Student: The target is 3-phospho-D-glycerate guanylyltransferase from Sphingomonadaceae.

Target sequence: MTGWRAIIPLNLGRERKTRLAGRLSASEREHLVEAMALHVINQLRAAPSVAEVRVLSPAKPGFSGVQWLKDTGDGLNQELARVLGGERVLVIHADLPLLAANEVEALLREAVDAGAAIAPDRLGTGTNALALTQATSFVPAFGEGSFARHRALLPNAALVERPGLQIDVDTPEDLELALKSGATSIACPI

Starting minibinder sequence: SERIRRRRPGLSKEEEEQVMRSLGPFYKDLQEIVLRSPSAESREEKLEEARRILEVFEDVLFG

This is the structural model for those sequences.
Amino acid sequence: MTGWRAIIPLNLGRERKTRLAGRLSASEREHLVEAMALHVINQLRAAPSVAEVRVLSPAKPGFSGVQWLKDTGDGLNQELARVLGGERVLVIHADLPLLAANEVEALLREAVDAGAAIAPDRLGTGTNALALTQATSFVPAFGEGSFARHRALLPNAALVERPGLQIDVDTPEDLELALKSGATSIACPI
Amino acid sequence: SERIRRRRPGLSKEEEEQVMRSLGPFYKDLQEIVLRSPSAESREEKLEEARRILEVFEDVLFG
């Protein structure tokens, strides 16, 4: 009754995996992306404050213990705006392979205290998670530069920096590490 | 590193321990995904794939 509803946008755009293209086959990359999503789902389900896990995706996911929300192709923010309504909503990305349930709990506790909480990505330019105690009529602003936009929309939100919330596979820092190792770069759209 | 990026110039000891604790559960989830795949590969070959993916993943993130 007082638990949080977690929503995971699952968009497997090929561009988000370019850094790994020279090191993993296409099939291996698909398995990695799916494994990251499963991990986030499992950590959310292990978090005591999370009552429901919903996956927003174009096709029904093959994960147990989740509700499916069909992504109809209108764009991430529009799709989210249609499903966020109500109280205690968490939006969290699927590409957080090091996420821990206690980090989810810390984020949600900060959101209760401040009304909202934002977890920036490792570079401090994007948003990996957004928790809202009241999401009625809220329209999110994910995408390039979303951290600044969400701070403007939610000026009192707590900022939560935890390694499992910050570390995602598709950051520019990951690309920089690949270039330092001498890996052949693949164009990264982000 | 910049202010946000540099505000975590390195992980605290507790943060490093948490990251290391997350690798095990992630690897189990990766194994589950690979073992479920409709590939004709044997179980042993699928587990080897999971191990290789993890090695690349660790190298990319930590290496």

All structures and binding effects here are computed, not measured. Would the binder be expected to bind better or worse after Asp29Arg?

Tutor: Far worse, by prediction. Asp29, on binder helix 2, hydrogen-bonds to the target's His39 and Asn42. Arginine keeps only a contact with target Leu38, the binder shifts, and its Phe26 loses touch with target His39. The long, positive side chain probably cannot reproduce the short carboxylate's bonds.

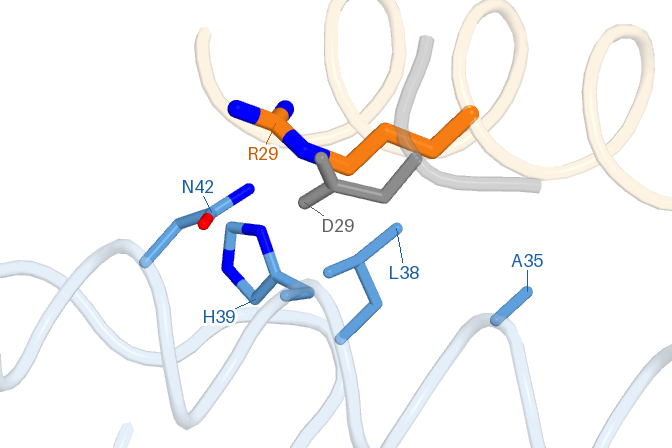
Asp29Arg beside target Leu38, His39 and Asn42, with the old side chain gray, the new one orange and target residues blue. Here and below, any dashes link polar atoms that lie close in one sampled model; a bond that most other predictions lack is treated as absent in the text.

Student: Is the Glu15Arg variant predicted to bind less well than the starting design?

Tutor: No, about as well. Glu15, on helix 2, rests against target Pro163, whereas arginine finds no lasting partner and the binder repositions. That contact seems to contribute little, since even reversing the charge is tolerated. Glu15 stays.

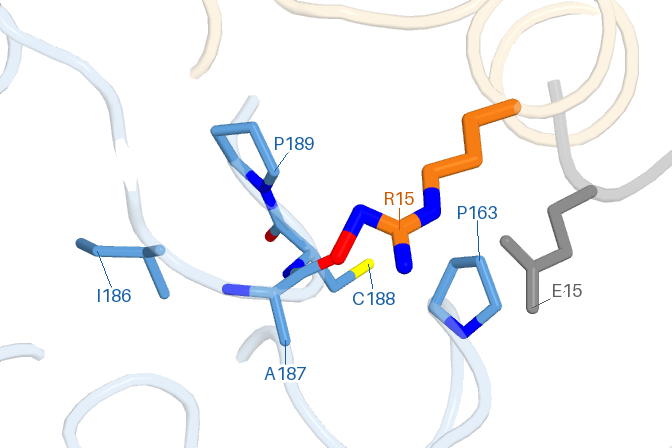
Glu15Arg with target Pro163 and Ile186 through Pro189.

Student: Tell me whether the Glu49Asn variant gains or loses modelled affinity.

Tutor: Neither; it is essentially unchanged. Glu49, on helix 3, hydrogen-bonds to target His31 but sits near the similarly charged target Glu28. Asparagine engages neither, so relief from repulsion may offset the lost bond. Glu49 is retained.

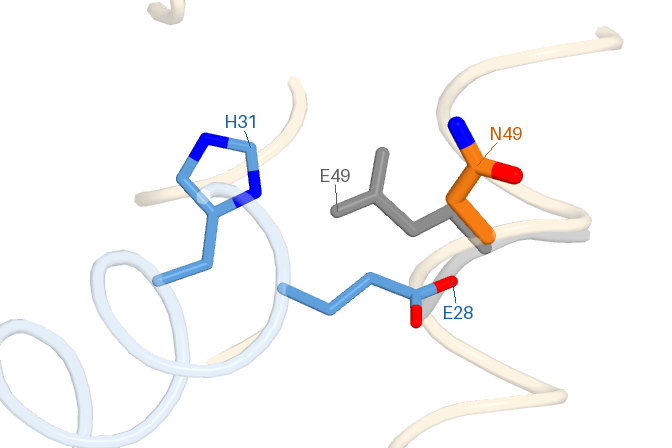
Glu49Asn with target Glu28 and His31.

Student: Which direction does the predicted affinity move with Ile33Val?

Tutor: Upward, making this the best design so far. Both side chains lie on helix 2 against the target's His31, Glu34, Ala35 and Leu38, while binder Arg36 loses a hydrogen bond to the backbone of target Gly62. The contacts don't explain the gain, though the smaller valine may fit the target helix more comfortably.

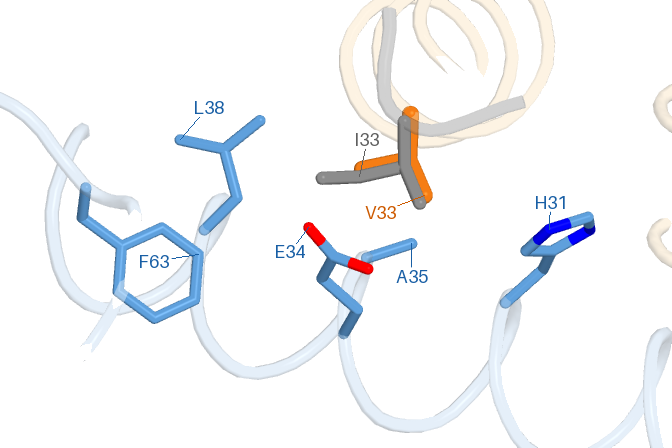
Ile33Val with target His31, Glu34, Ala35 and Leu38.

Student: With Val33 carried forward, does the Leu23Arg variant outperform the best design so far?

Tutor: No, it is predicted to bind far worse. Leu23, on helix 2, makes a hydrophobic contact with Leu98 in a target loop. Arginine only grazes that leucine, and the binder moves. A charge is probably costly against this nonpolar spot.

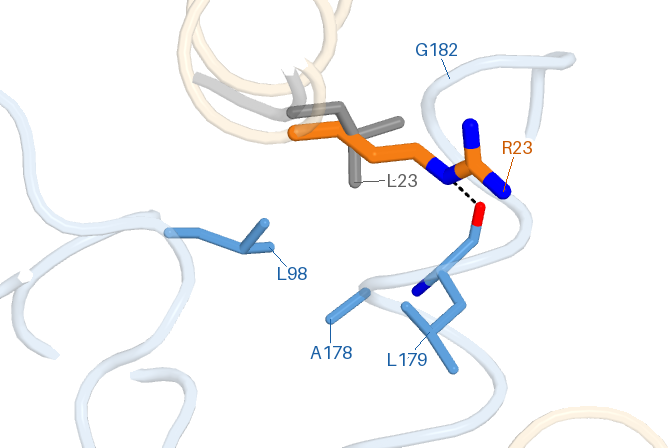
Leu23Arg with target Leu98, Ala178 and Leu179.

Student: Is Phe26Ile a gain-of-affinity substitution in the predictions?

Tutor: No, it sharply reduces computed affinity. From helix 2, the Phe26 ring nestles among the target's Leu32, Ala35, Met36, His39 and Pro97. With isoleucine, the binder cannot be placed reliably, so its contacts are unknown. A smaller, branched side chain presumably cannot fill the ring's space, despite being hydrophobic.

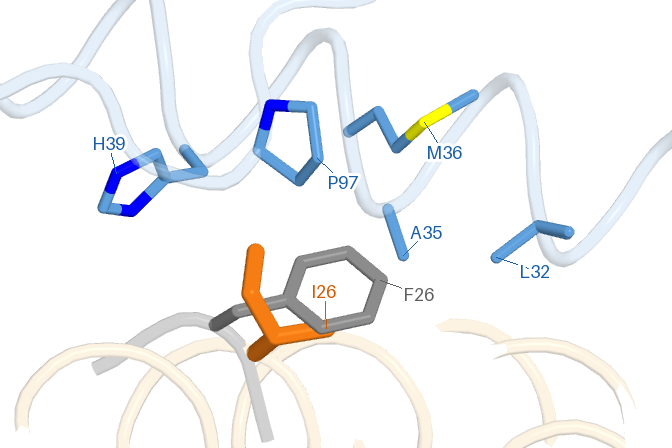
Phe26Ile with target Leu32, Ala35, Met36, His39 and Pro97.

Student: Would predicted binding be better or worse after Val56Arg?

Tutor: Much worse. Val56, on helix 3, leans on the target's Arg23 and Leu24. No trustworthy bound arrangement emerges for the variant, so any explanation is tentative: arginine may be too bulky here, and target Arg23 may repel it.

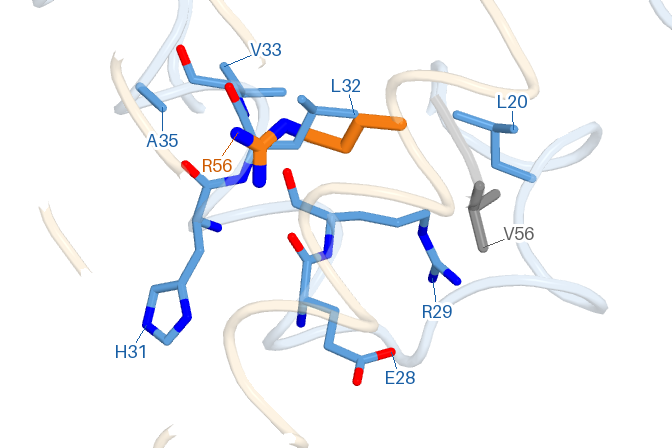
Val56Arg, overlaid on the earlier design's pose, with target Leu20, Glu28, His31 and Leu32.

Student: Should we expect the Gly10Met variant to bind less well than the best design so far?

Tutor: No, it is modelled to bind just as well. In this binder loop, glycine and methionine alike only brush target Arg122. The binder shifts and its Val19 meets target Pro163, but the added side chain apparently finds little to hold. Gly10 stays.

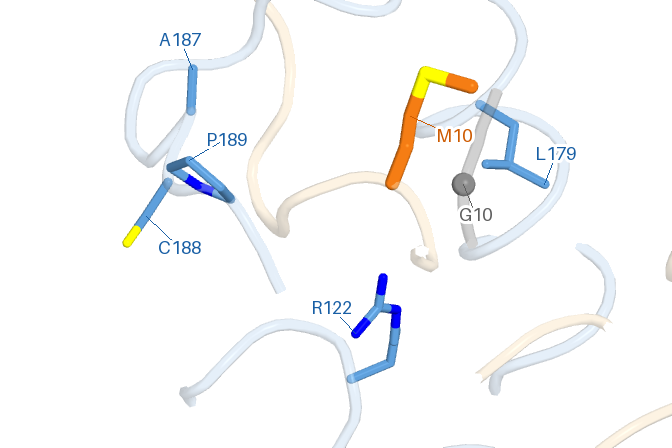
Gly10Met with target Arg122, Leu179 and Ala187 through Pro189.

Student: Tell me whether the Gln18Met variant gains or loses computed affinity.

Tutor: It loses affinity in the prediction. Gln18, on helix 2, touches target Pro163. Methionine keeps that contact and adds target Glu103 as the binder moves. An extra contact need not help: a polar amide may suit the neighbourhood of that acidic residue better than a greasy side chain does.

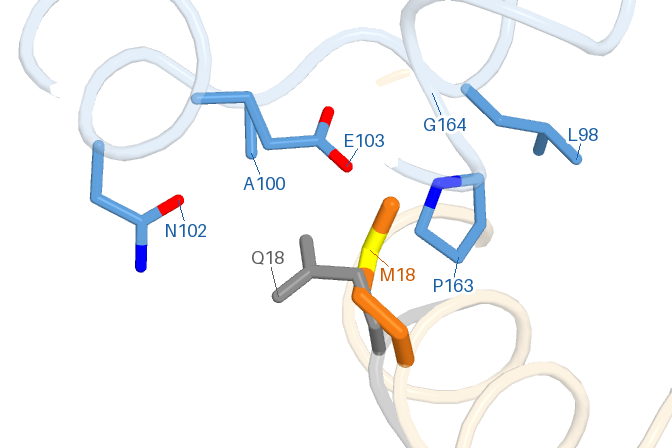
Gln18Met with target Ala100, Asn102, Glu103 and Pro163.

Student: Which way does the expected affinity move with Arg52His?

Tutor: Nowhere much, so Arg52 remains. From helix 3, it forms a salt bridge with target Glu28 and a hydrogen bond to the backbone of target Arg23. Histidine hardly reaches either, and the binder resettles. Those polar links may be worth little once the cost of shedding water is paid.

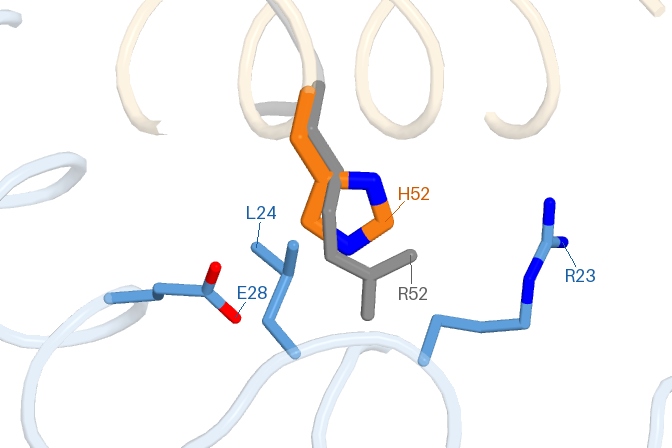
Arg52His with target Arg23, Leu24 and Glu28.

Student: Does the Arg8Phe variant outperform the best design so far?

Tutor: Yes, it is predicted to bind better, and Phe8 is carried forward. Arg8, in the loop after binder helix 1, has no stable partner, whereas phenylalanine settles against the target's Arg122 and Ile167. The ring probably buries nonpolar surface there without bringing a positive charge of its own. Binder Gln18 also gains a hydrogen bond to target Asn102, which may contribute.

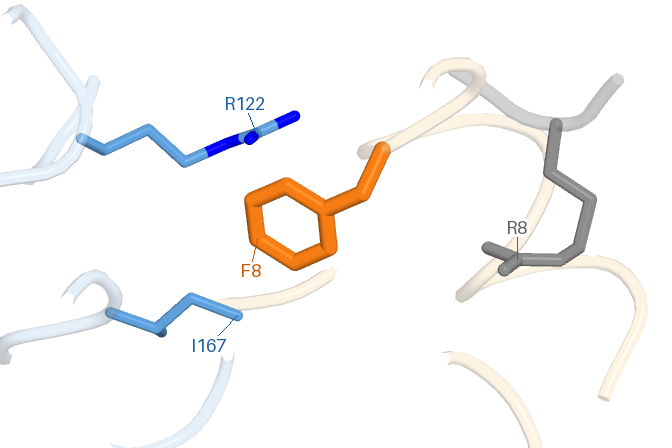
Arg8Phe with target Arg122 and Ile167, the old binder overlaid on the new pose.

Student: Does Leu30Tyr count as a predicted gain-of-affinity substitution?

Tutor: No, it lowers modelled affinity. Leu30, on helix 2, contacts target Ala35, and tyrosine reaches target His31 and Leu32 too. However, binder Val33 parts from target Leu38, and binder Ile53 from target Leu32. The larger ring seems to gain its contacts at its neighbours' expense.

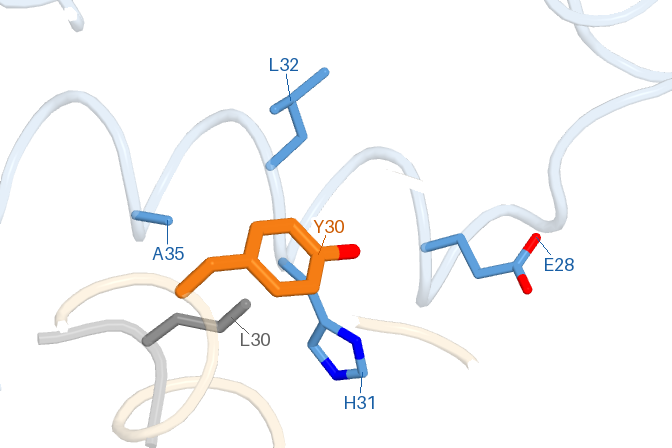
Leu30Tyr with target Glu28, His31, Leu32 and Ala35.

Student: Would the binder fare better or worse after Asp29Phe?

Tutor: Its predicted binding is far worse. Phenylalanine touches the target's Leu38, His39 and Asn42 but cannot make aspartate's hydrogen bonds. Binder Phe26 again loses target His39, and binder Glu32 and Val33 lose target Leu38. Together with Asp29Arg, this suggests that the site needs a compact hydrogen-bonding group.

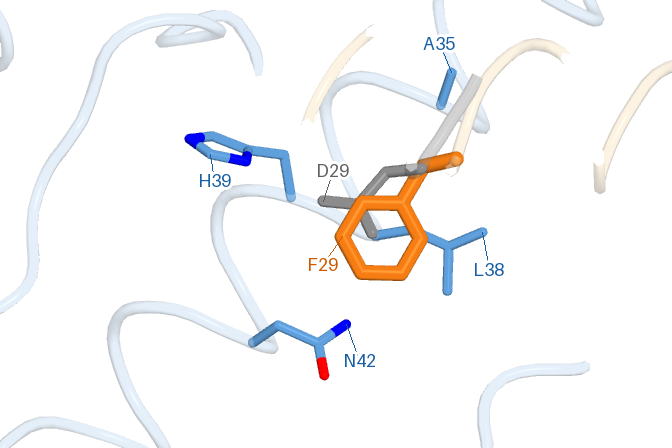
Asp29Phe with target Ala35, Leu38, His39 and Asn42.

Student: Is the Leu61Met variant computed to bind less well than the best design so far?

Tutor: No, about equally well. Leu61, near the end of helix 3, lies against the target's Leu98 and Ile167. Methionine keeps the latter and trades the former for target Val169. It looks like an even exchange of hydrophobic contacts, and Leu61 stays.

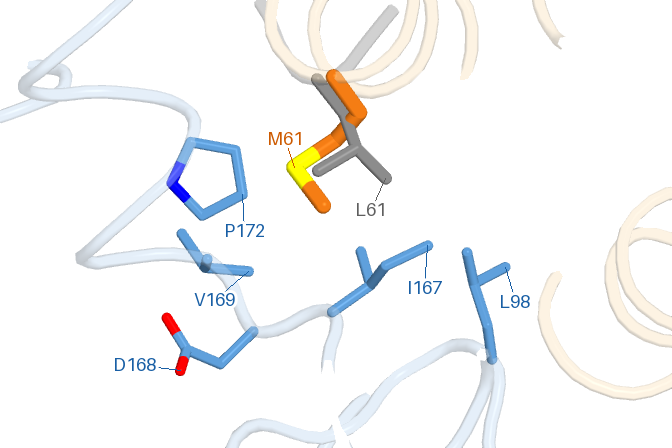
Leu61Met with target Leu98, Ile167 and Val169.

Student: Tell me whether the variant combining Arg7Tyr and Arg36Lys gains or loses predicted affinity.

Tutor: It loses, so neither substitution is kept. On helix 1, tyrosine removes a positive charge near target Arg122 and rests against that residue and target Ala178. On helix 2, lysine gives up Arg36's salt bridge with target Glu34 and finds no steady replacement. Binder Gln18 also switches its hydrogen bond from target Asn102 to Glu103. The lost bridge could matter, but the effects of the two substitutions cannot be separated.

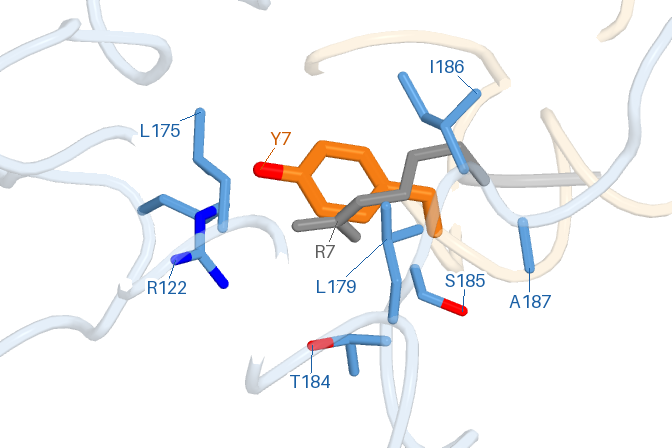
Arg7Tyr with target Arg122, Leu175 and Leu179, the old binder overlaid on the new pose.

Student: Does the variant with Pro25Asn and Phe57Leu outperform the best design so far?

Tutor: Yes, its computed binding is better, and both are kept. At position 25 on helix 2, proline and asparagine each only skim the target's His39 and Gln43. On helix 3, Phe57 contacts the target's Leu32, Pro97 and Val169, of which leucine retains just Pro97. Elsewhere, binder Leu11 reaches target Pro163 and binder Gln18 reaches target Ala100, while binder Leu61 leaves target Ile167. Removing proline might relax the helix, or leucine might ease crowding, but neither substitution can be credited alone.

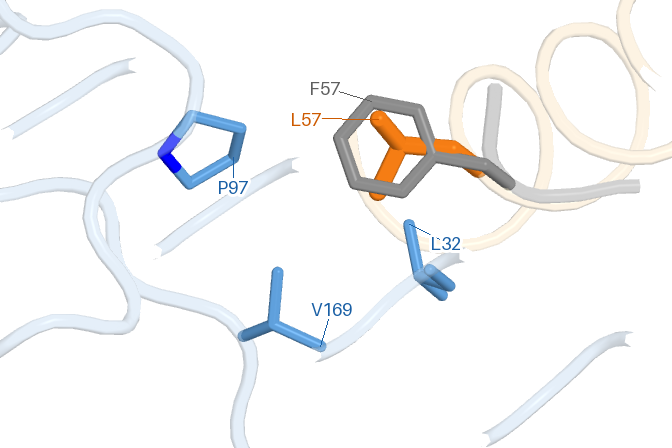
Phe57Leu with target Leu32, Pro97 and Val169.

Student: Which design is best overall?

Tutor: The one carrying Arg8Phe, Pro25Asn, Ile33Val and Phe57Leu. It is predicted to bind far better than the start, with a confidently modelled interface.

Its sequence is: SERIRRRFPGLSKEEEEQVMRSLGNFYKDLQEVVLRSPSAESREEKLEEARRILEVLEDVLFG

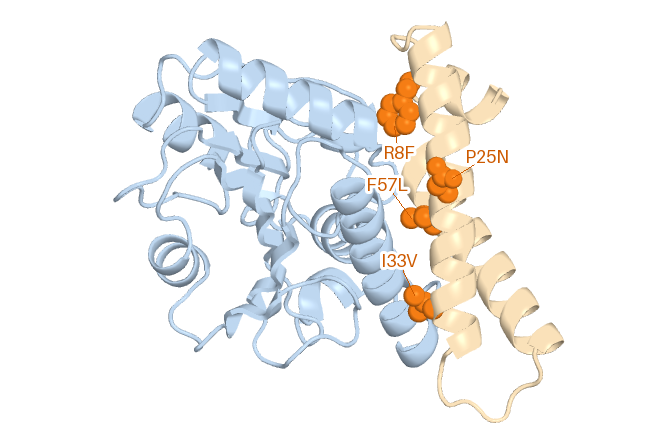
The whole final complex, with the target pale blue, the binder pale orange and side chains that differ from the start as orange spheres.

Student: What does this target want from a binder?

Tutor: The predictions favor an interface centred on binder helix 2. Its key parts are an aromatic Phe26 between target Pro97 and the helix bearing target Ala35, a short Asp29 hydrogen-bonding to target His39 and Asn42, and a nonpolar Leu23 against target Leu98. Around these, they favor valines at binder positions 33 and 56, leucine at 30, a polar glutamine at 18, and phenylalanine at 8 beside target Arg122 and Ile167. The binder's Asn25 and Leu57 are supported only as a pair, and its positions 10, 15, 49, 52 and 61 each tolerate the one alternative tried.

The predictions argue most strongly against arginine at binder positions 23 or 56, trading the ring at 26 for isoleucine, and bulky replacements that sacrifice the hydrogen bonds at 29.